# Mutating an antibody Fv against a TipAS antibiotic-recognition domain

Target, a TipAS antibiotic-recognition domain-containing protein from Mycobacteriaceae: MLRLLRDGVAADDPETFAVLDDDLALQRKLWSPDKASYIALAEALQEPSDLRSHYDAQDPRLAGYLREAMLAYANTRMQ

Starting Fv, heavy and light variable domains: VH: EVQLVESGGGLVQPGGSLRLSCAASGFSIEFIFMHWVRQAPGKGLEWVAVIFPLDGKTAYADSVKGRFTISADTSKNTAYLQMNSLRAEDTAVYYCARNNFGFPGLLAYWGQGTLVTVSS VL: DIQMTQSPSSLSASVGDRVTITCRASQDIDYMLAWYQQKPGKAPKLLIYSASTLQSGVPSRFSGSGSGTDFTLTISSLQPEDFATYYCQQGDEYPLTFGQGTKVEIK

Structure prediction before any mutation:
């Protein structure tokens, strides 16, 4: 995801959705979120937390970019 | 600072019940996979249960299904393990653990453990 | 359920030795594998996740390799503080399962 952000790829681009597809595929045996849960997680990334700090340390724009990608993914690919 | 503190262990008779608590600090448990893992004296590690508080979904080891219930109270930032119909083989140190970011099943942070002894 | 088989069950080695511990999964777990160190009376400590990624704060003498079913933990130069029991664990599906452990004793 960080590479796509730095390359200027739009958050709703098929490339960001492919990364999210891969992430969800790796987790699907342990966690298969519905749309509401995925949206809730995307919004939680904006709150101050260790998770937010993890993303901010890589790039201060990354948490916001990830939120936008996850919201777009949820609204177009999930129920 | 991430911290997990277990409590509620003790001595109990077979068939008895206990409730363990895992008080978390330095993060919100709402978006974290919270696990219980146990270790019988002199034995290896055995995964017991998981909860993801955001959606309330749980999973259990076969050895505890129907007897143990994992739960979470996000307002208290605490996970629980209700243990019913306890058996001698449930004697163990019980650890609370949380996942590593991006890996629901890989356990980055562990509490100190609480001892449960099931004996006549 | 995915069975995790560690080898050896125990070993003795001298300070400075290269130590190798193996872990075999009963089915393909991709790279959803962690290695833990546990010292007597203490909680396990995550050393390596995703088969090969070193956890922050873990000395670089620890390394992990493998994918699929066969995994290896290596300590390149054993130190006195590395006396412990080591566990592999699959995080691919429930129930999460651990190897039986490998006890490392310093000669």
């Amino acid at each position: 995801m960080l590479r796509l952000l730095r390359d200027g790829v739009a958050a709703d681009d098929p490339e960001t959705f492919a990364v999210l597809d891969d992430d969800l595929a790796l987790q699907r045996k342990l966690w298969s979120p519905d749309k509401a849960s995925y949206i809730a997680l995307a919004e939680a990334l904006q709150e101050p937390s260790d998770l937010r700090s993890h993303y901010d340390a890589q790039d201060p724009r990354l948490a916001g970019y990830l939120r936008e990608a996850m919201l777009a993914y949820a609204n177009t690919r999930m129920q | 600072e991430v911290q997990l503190v277990e409590s509620g262990g003790g001595l109990v008779q077979p068939g008895g019940s206990l409730r363990l608590s895992c008080a978390a600090s330095g993060f919100s448990i709402e978006f974290i996979f919270m696990h219980w893992v146990r270790q019988a004296p002199g034995k290896g590690l055995e995964w017991v249960a998981v909860i993801f508080p955001l959606d309330g979904k749980t999973a259990y080891a076969d050895s505890v299904k129907g007897r143990f219930t994992i739960s979470a109270d996000t307002s208290k930032n605490t996970a629980y393990l209700q243990m019913n119909s306890l058996r001698a083989e449930d004697t163990a140190v019980y650890y609370c653990a949380r996942n590593n970011f991006g890996f629901p099943g890989l356990l980055a942070y562990w509490g100190q453990g609480t001892l449960v002894t099931v004996s006549s | 359920d995915i069975q995790m088989t560690q080898s050896p069950s125990s070993l003795s080695a001298s300070v400075g030795d290269r130590v190798t511990i193996t872990c075999r999964a009963s089915q393909d777990i991709d790279y959803m594998l962690a290695w833990y160190q546990q010292k007597p009376g203490k909680a396990p400590k995550l050393l390596i996740y995703s088969a090969s990624t070193l956890q922050s704060g873990v000395p670089s003498r620890f390394s992990g390799s493998g994918s699929g079913t066969d995994f290896t933990l290596t300590i390149s130069s054993l130190q006195p503080e590395d006396f412990a029991t080591y566990y592999c664990q699959q995080g691919d599906e429930y129930p999460l399962t651990f190897g039986q452990g490998t006890k490392v004793e310093i000669k």

The site was largely helical. It comprised target Leu26, Gln27, Lys29 and Leu30, the loop residue Trp31, then Ser37, Ala40, Leu41 and Ala44, and finally Asp50, Leu51, His54 and Tyr55. Numbering runs sequentially along each chain, without an antibody numbering scheme.

All structures and binding outcomes here were computational estimates, and none was measured. Each design was built on the best one so far, the incumbent, and compared with it.

## Design 1: heavy-chain Gly105→Thr

Gly105, in CDR-H3, only grazed target Leu30. With threonine there, predicted affinity fell far below that of the starting Fv, and no reliable complex could be modelled. The loop may have needed glycine's small size or its unusual backbone freedom.

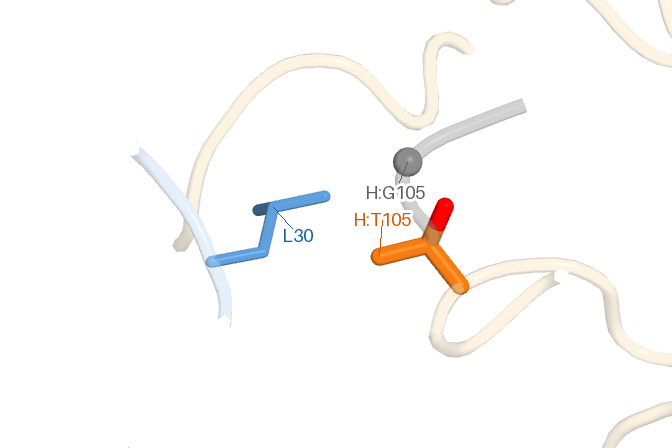
Heavy-chain Gly105→Thr near target Leu30, with the old side chain gray, the new one orange and target residues blue. Throughout, dashed lines are the polar contacts of just the one model drawn; some don't hold up in repeat predictions, and the text doesn't count them.

## Design 2: heavy-chain Phe52→Tyr

Phe52, in CDR-H2, rested against target Trp31. The variant's modelled hold was neither firmer nor looser, so the incumbent stayed. Tyrosine kept the Trp31 contact, and heavy-chain Lys57 gained a hydrogen bond to the backbone of target Ser32. Retaining the aromatic ring probably preserved the packing, with the hydroxyl merely tolerated.

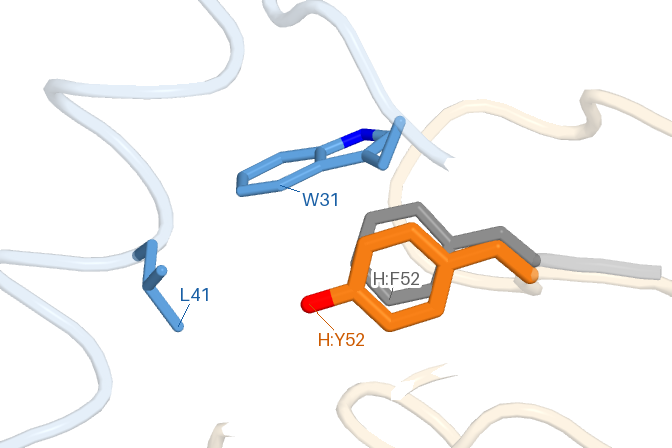
Heavy-chain Phe52→Tyr with target Trp31 and Leu41.

## Design 3: light-chain Tyr31→Met/Gly91→Ile

Tyr31, in CDR-L1, lay against target Leu26, while Gly91, in CDR-L3, brushed Leu30. The pair's predicted effect was neither a tighter nor a looser grip, and it was not kept. Met31 found no stable contact, and Ile91 still only brushed Leu30. Light-chain Leu96 now reached Leu30 and the bond from heavy-chain Lys57 to target Ser32 appeared, so small gains may have offset a small loss.

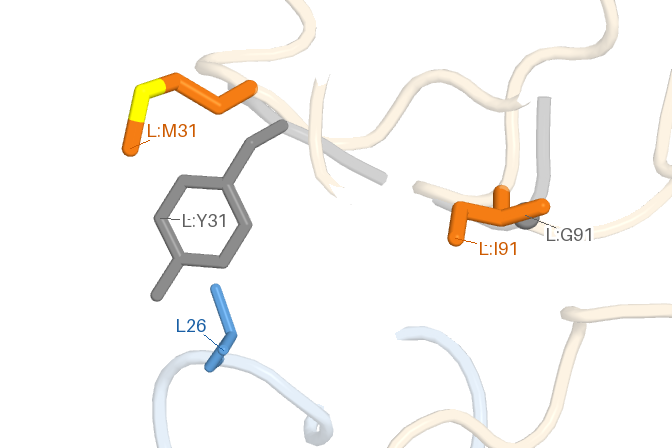
Light-chain Tyr31→Met/Gly91→Ile with target Leu26.

## Design 4: heavy-chain Phe33→Arg

Phe33, in CDR-H1, was another ring against target Trp31. Arginine was expected to weaken binding severely, and it left no dependable pose. Although arginine can stack on tryptophan, burying its charge in this hydrophobic patch was probably too costly.

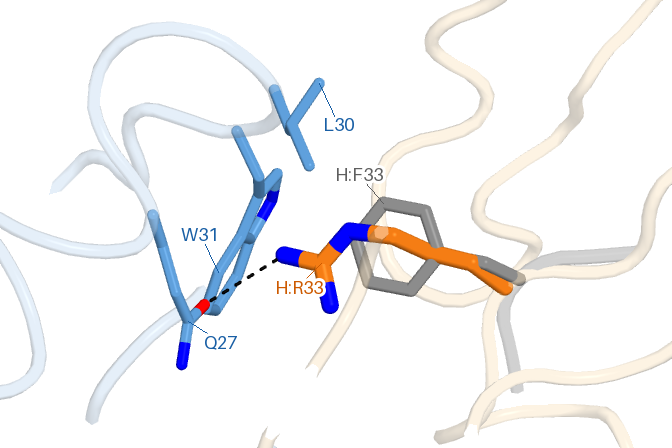
Heavy-chain Phe33→Arg with target Gln27, Leu30 and Trp31.

## Design 5: light-chain Tyr31→Glu

This mutation replaced the tyrosine touching target Leu26 on its own. The prediction was a probable wash, and tyrosine stayed. Glu31 made no lasting contact with the target. Since that loss had little apparent cost, the tyrosine's contact was likely peripheral.

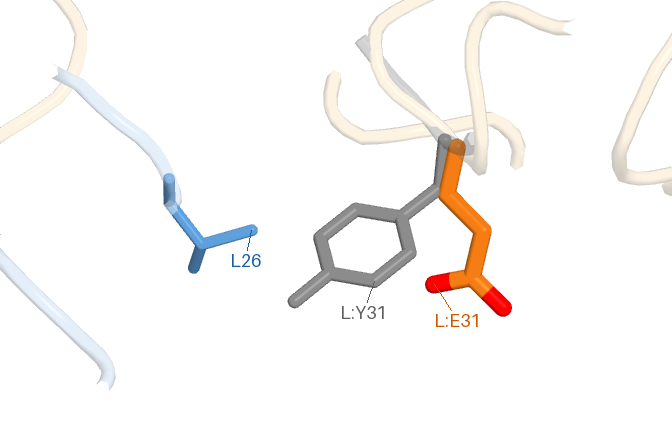
Light-chain Tyr31→Glu with target Leu26.

## Design 6: heavy-chain Asp55→Ala

Asp55, in CDR-H2, sat at the fringe of target Trp31 and Ser37. Predicted affinity rose greatly with alanine, and this design became the incumbent.

Ala55 packed against Trp31. Heavy-chain Phe52 and Leu54 both gained contact with target Leu41, and the backbone of heavy-chain Gly102 hydrogen-bonded to Gln27, while light-chain Glu93 stopped packing against Lys29. A carboxylate is costly to strip of water beside a nonpolar surface, so removing it plausibly let the loop settle closer.

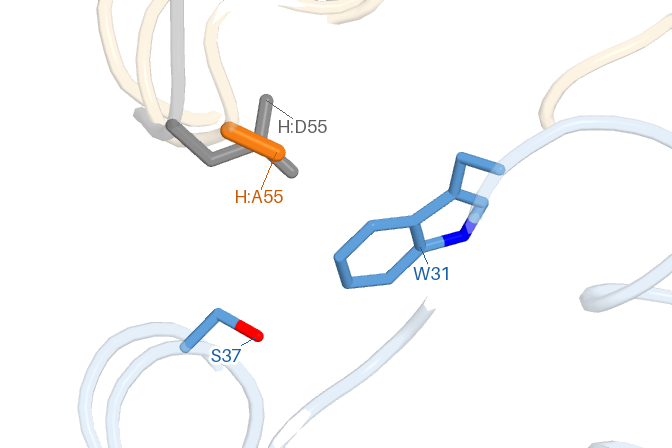
Heavy-chain Asp55→Ala with target Trp31 and Ser37.

## Design 7: heavy-chain Phe52→Asn

Phe52 now bridged target Trp31 and Leu41. Against the incumbent, the asparagine variant's computed hold was far looser, with no trustworthy pose. Given that tyrosine had been tolerated, the likely requirement was a large ring, which a short polar amide could not replace.

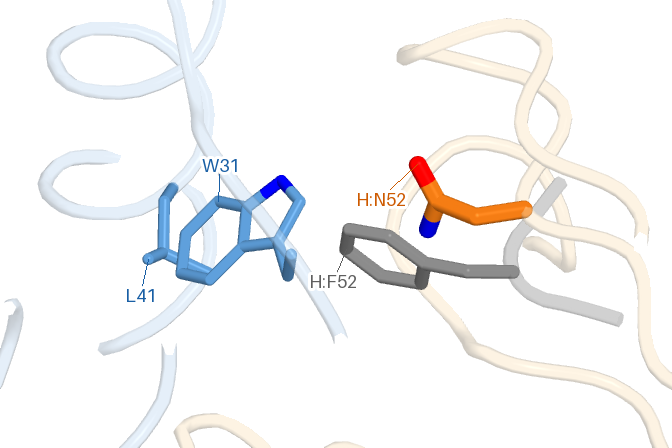
Heavy-chain Phe52→Asn with target Trp31 and Leu41.

## Design 8: heavy-chain Phe31→Leu

Phe31, in CDR-H1, covered target Leu41 and Ala44. The predicted effect of leucine was a much looser grip, and the complex could not be placed reliably. Hydrophobicity alone seemed insufficient: the small Ala44 probably left room that a broad, flat ring filled better than a shorter, branched side chain.

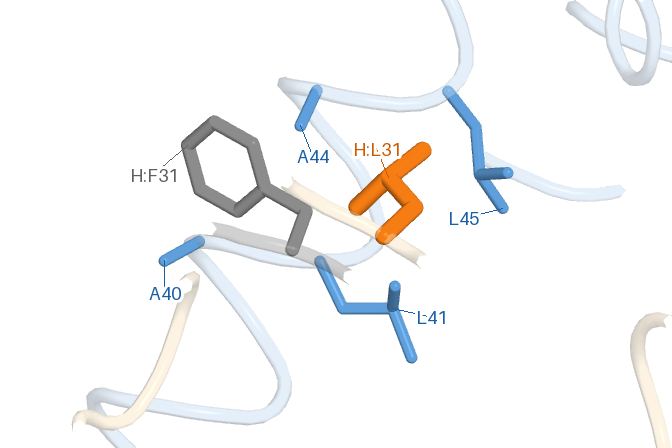
Heavy-chain Phe31→Leu with target Ala40, Leu41, Ala44 and Leu45.

## Design 9: heavy-chain Gly102→Leu

Gly102, in CDR-H3, made a backbone hydrogen bond to target Gln27. Leucine was expected to weaken binding. It lost that bond and only skimmed Tyr55, while heavy-chain Phe52 and Phe101 both came away from target Leu41. The added bulk probably shifted the loop and disturbed the packing around it.

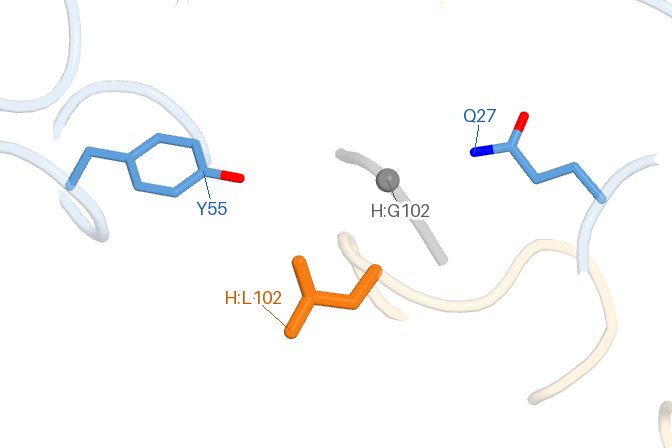
Heavy-chain Gly102→Leu with target Gln27 and Tyr55.

## Design 10: heavy-chain Leu54→Ala/light-chain Asp92→Gly

Leu54, in CDR-H2, lay across target Ser37, Ala40 and Leu41. Asp92, in CDR-L3, packed against Lys29 and formed a salt bridge with it. Together the mutations were predicted to be a major impairment, and no credible pose emerged. One removed hydrophobic surface and the other a charge pair, so either or both could have been responsible.

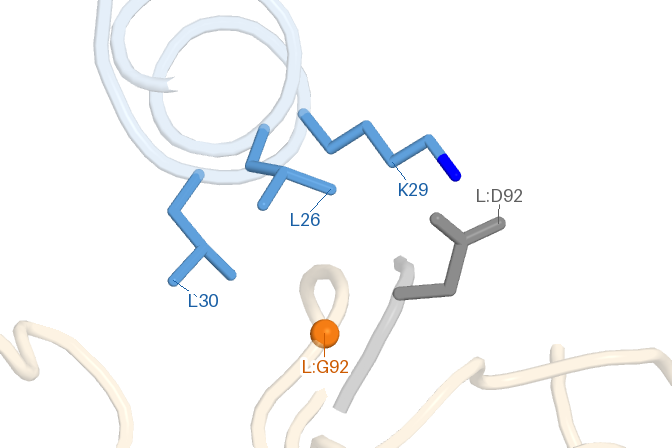
Light-chain Asp92→Gly with target Leu26, Lys29 and Leu30.

## Design 11: heavy-chain Phe101→Arg

In the incumbent, Phe101 of CDR-H3 nestled among target Leu41, Leu45, Leu51 and Tyr55. Predicted affinity dropped sharply with arginine, and the binding geometry became uncertain. This mostly nonpolar pocket probably could not accommodate a charge, even with target Asp50 nearby.

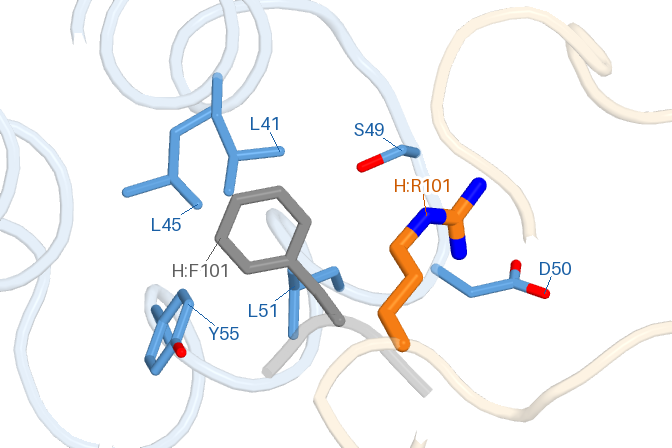
Heavy-chain Phe101→Arg with target Leu41, Leu45, Asp50, Leu51 and Tyr55.

## Design 12: heavy-chain Ile32→Phe/Phe101→Pro

Ile32, in CDR-H1, had no consistent target contact, whereas Phe101 occupied the pocket just described. The variant's modelled hold was firmer, and it became the incumbent, carrying Ala55 with it.

Phe32 reached target Leu51, and Pro101 packed against Leu51, His54 and Tyr55. Proline kept the position nonpolar and may have stiffened the loop, while the new phenylalanine may have made up for the lost ring. Neither mutation was tested alone, so the gain belonged to the pair.

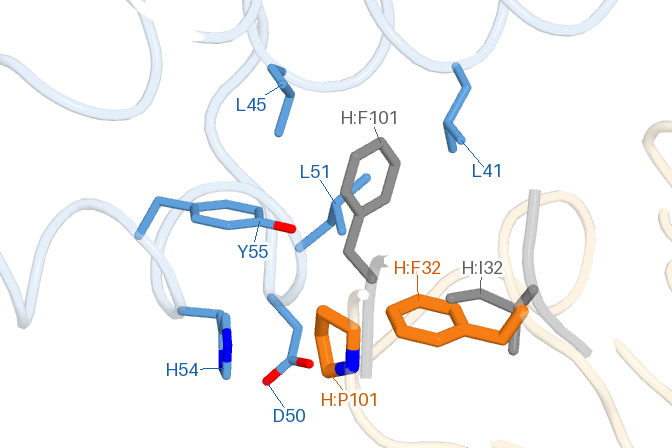
Heavy-chain Ile32→Phe/Phe101→Pro with target Leu41, Leu45, Asp50, Leu51, His54 and Tyr55.

## Design 13: heavy-chain Phe103→Lys

Phe103, in CDR-H3, made no persistent contact with the target. Lysine left the predicted grip essentially unchanged and was not adopted. It also stayed clear of the target, although heavy-chain Pro101 lost its contact with Tyr55. The position probably faced solvent, where a charge would cost little.

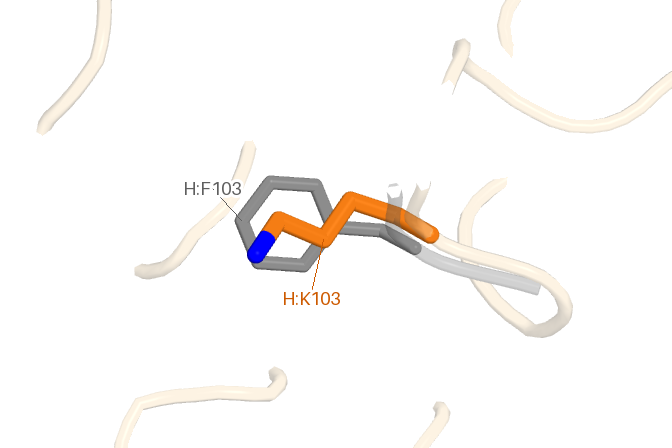
Heavy-chain Phe103→Lys, with no target residue near enough to be drawn.

## Design 14: heavy-chain Gly26→Asn/light-chain Asp92→Trp

Gly26, in CDR-H1, just reached target Asp50, and Asp92 was paired with Lys29. The combination was expected to weaken binding greatly.

Asn26 held no contact. Trp92 packed against Leu26 and Lys29 but could not form the salt bridge. Heavy-chain Phe31 also lost target Leu41, and Pro101 lost Tyr55. The missing charge pair was a plausible cause, but so was an altered CDR-H1 backbone.

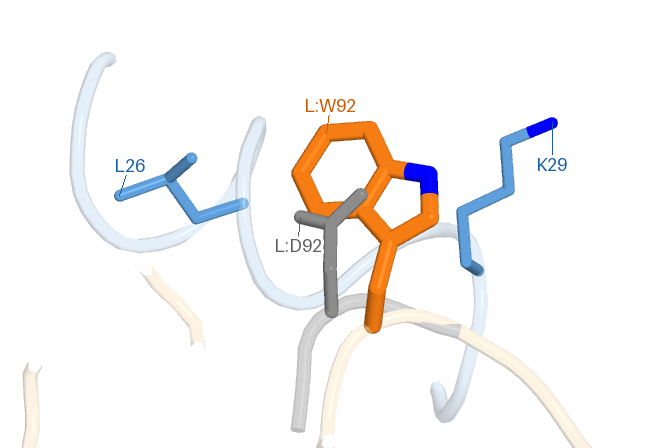
Light-chain Asp92→Trp with target Leu26 and Lys29.

## Design 15: light-chain Tyr31→Met/Gly91→Tyr

Tyr31 still touched target Leu26, and Gly91 still brushed Leu30. The modelled result was a substantial impairment. Met31 again made no stable contact, Tyr91 hardly reached Leu30, and heavy-chain Ala55 came off target Trp31.

Met31 had been tolerated alongside Ile91, which suggested that the bulkier Tyr91 crowded the binding surface. The incumbent had changed since that design, however, so the comparison was imperfect.

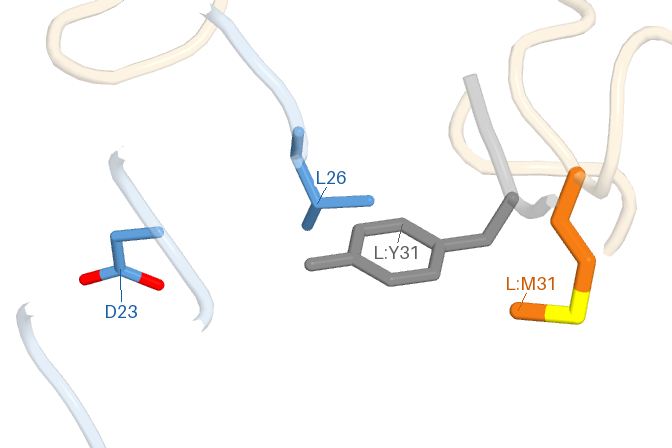
Light-chain Tyr31→Met with target Asp23 and Leu26.

## Design 16: heavy-chain Glu30→Arg

Glu30, in CDR-H1, had no regular contact with the target. Predicted affinity increased with arginine, and the variant became the incumbent. Arg30 made no regular contact either, so contacts did not explain the gain. The target sequence carried a net negative charge, making longer-range attraction one possibility.

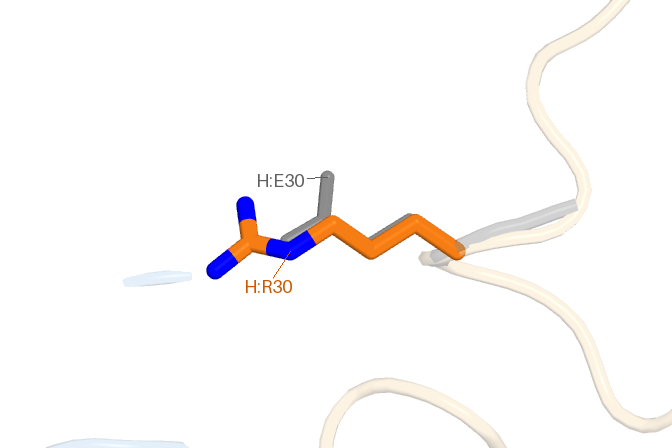
Heavy-chain Glu30→Arg, with no target residue within drawing range.

## Design 17: heavy-chain Gly102→Leu

In this incumbent, Gly102 only lightly touched target Gln27 and Tyr55. The leucine variant's computed hold was far looser.

Leu102 packed against Leu41 and Tyr55, heavy-chain Pro101 gained Leu41, and Phe103 gained His54. However, heavy-chain Phe31 lost Leu41, Lys57 lost Trp31, and Pro101 lost His54. As in the earlier background, leucine appeared to displace established packing, and even its new contacts did not compensate.

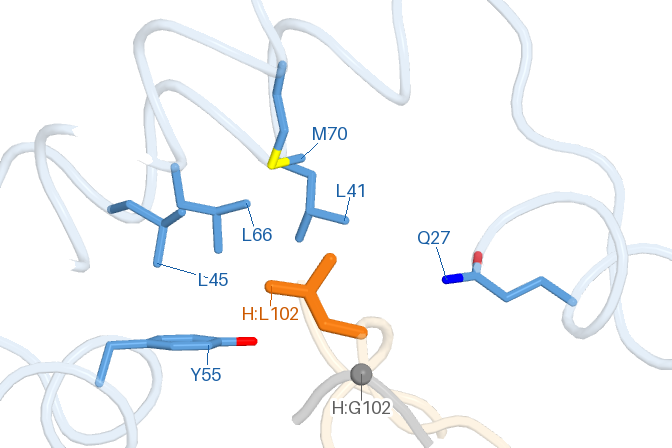
Heavy-chain Gly102→Leu with target Gln27, Leu41, Leu45, Tyr55, Leu66 and Met70.

## Design 18: heavy-chain Phe32→Leu/Leu54→Pro

Phe32 lay against target Leu51, and Leu54 spanned Ser37, Ala40 and Leu41. The predicted effect was a far looser grip, with no convincing pose. Leucine may have fallen short of Leu51, and proline may have distorted CDR-H2 while shrinking its contact surface. The two effects could not be separated.

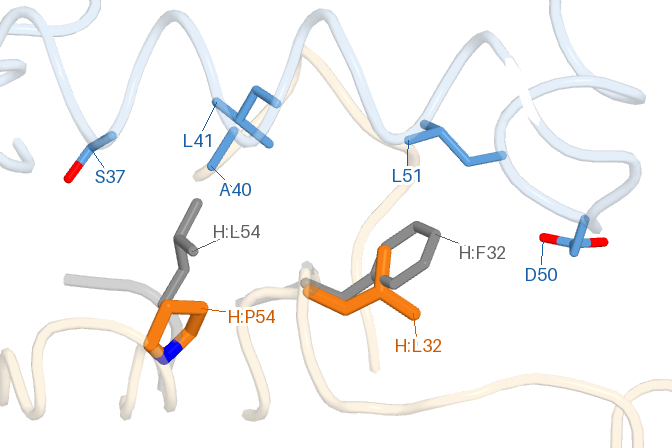
Heavy-chain Phe32→Leu/Leu54→Pro, laid onto the earlier design's pose, with target Ser37, Ala40, Leu41, Asp50 and Leu51.

## The resulting Fv

The best overall was design 16, which carried heavy-chain Glu30→Arg/Ile32→Phe/Asp55→Ala/Phe101→Pro and the original light chain. It was predicted to bind far better than the starting Fv, with a confidently modelled interface.

Final sequence: VH: EVQLVESGGGLVQPGGSLRLSCAASGFSIRFFFMHWVRQAPGKGLEWVAVIFPLAGKTAYADSVKGRFTISADTSKNTAYLQMNSLRAEDTAVYYCARNNPGFPGLLAYWGQGTLVTVSS VL: DIQMTQSPSSLSASVGDRVTITCRASQDIDYMLAWYQQKPGKAPKLLIYSASTLQSGVPSRFSGSGSGTDFTLTISSLQPEDFATYYCQQGDEYPLTFGQGTKVEIK

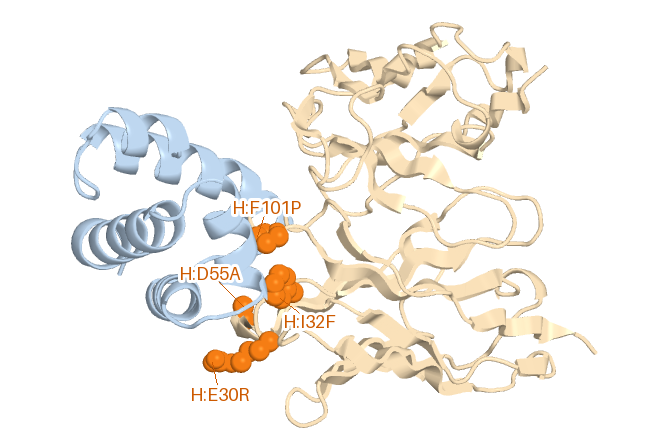
The whole final complex, with the target pale blue, the binder pale orange and side chains that differ from the start shown as orange spheres.

## What this target wants from a binder

The predictions favored a nonpolar heavy-chain surface over target Trp31, Leu41, Ala44 and Leu51. That meant phenylalanine at heavy-chain 31 and 33, an aromatic ring at 52, and a small uncharged residue at 55. Phe32 with Pro101 was favored as a pair around Leu51, His54 and Tyr55. Heavy-chain Leu54 also looked worth keeping, though it was only ever mutated alongside another position.

Charged partners sat at the edges of the modelled interface. Heavy-chain Arg98 paired with target Asp50, which Val2 and Phe27 also touched, and light-chain Asp92 paired with Lys29. Heavy-chain Pro104 and light-chain Tyr94 covered Leu30, with Tyr94 also hydrogen-bonding to its backbone. None of these was tested in isolation. Arginine was preferred to glutamate at heavy-chain 30 despite making no steady contact, while heavy-chain 103 and light-chain 31 tolerated substitution.

The predictions disfavored arginine at heavy-chain 33 or 101, aspartate at 55, smaller side chains at 31 or 52, and added bulk at Gly102 or Gly105. Tyrosine at light-chain 91 was also suspect. Overall, they favored keeping the central rings and the CDR-H3 glycines, and moving charge away from the target's hydrophobic face.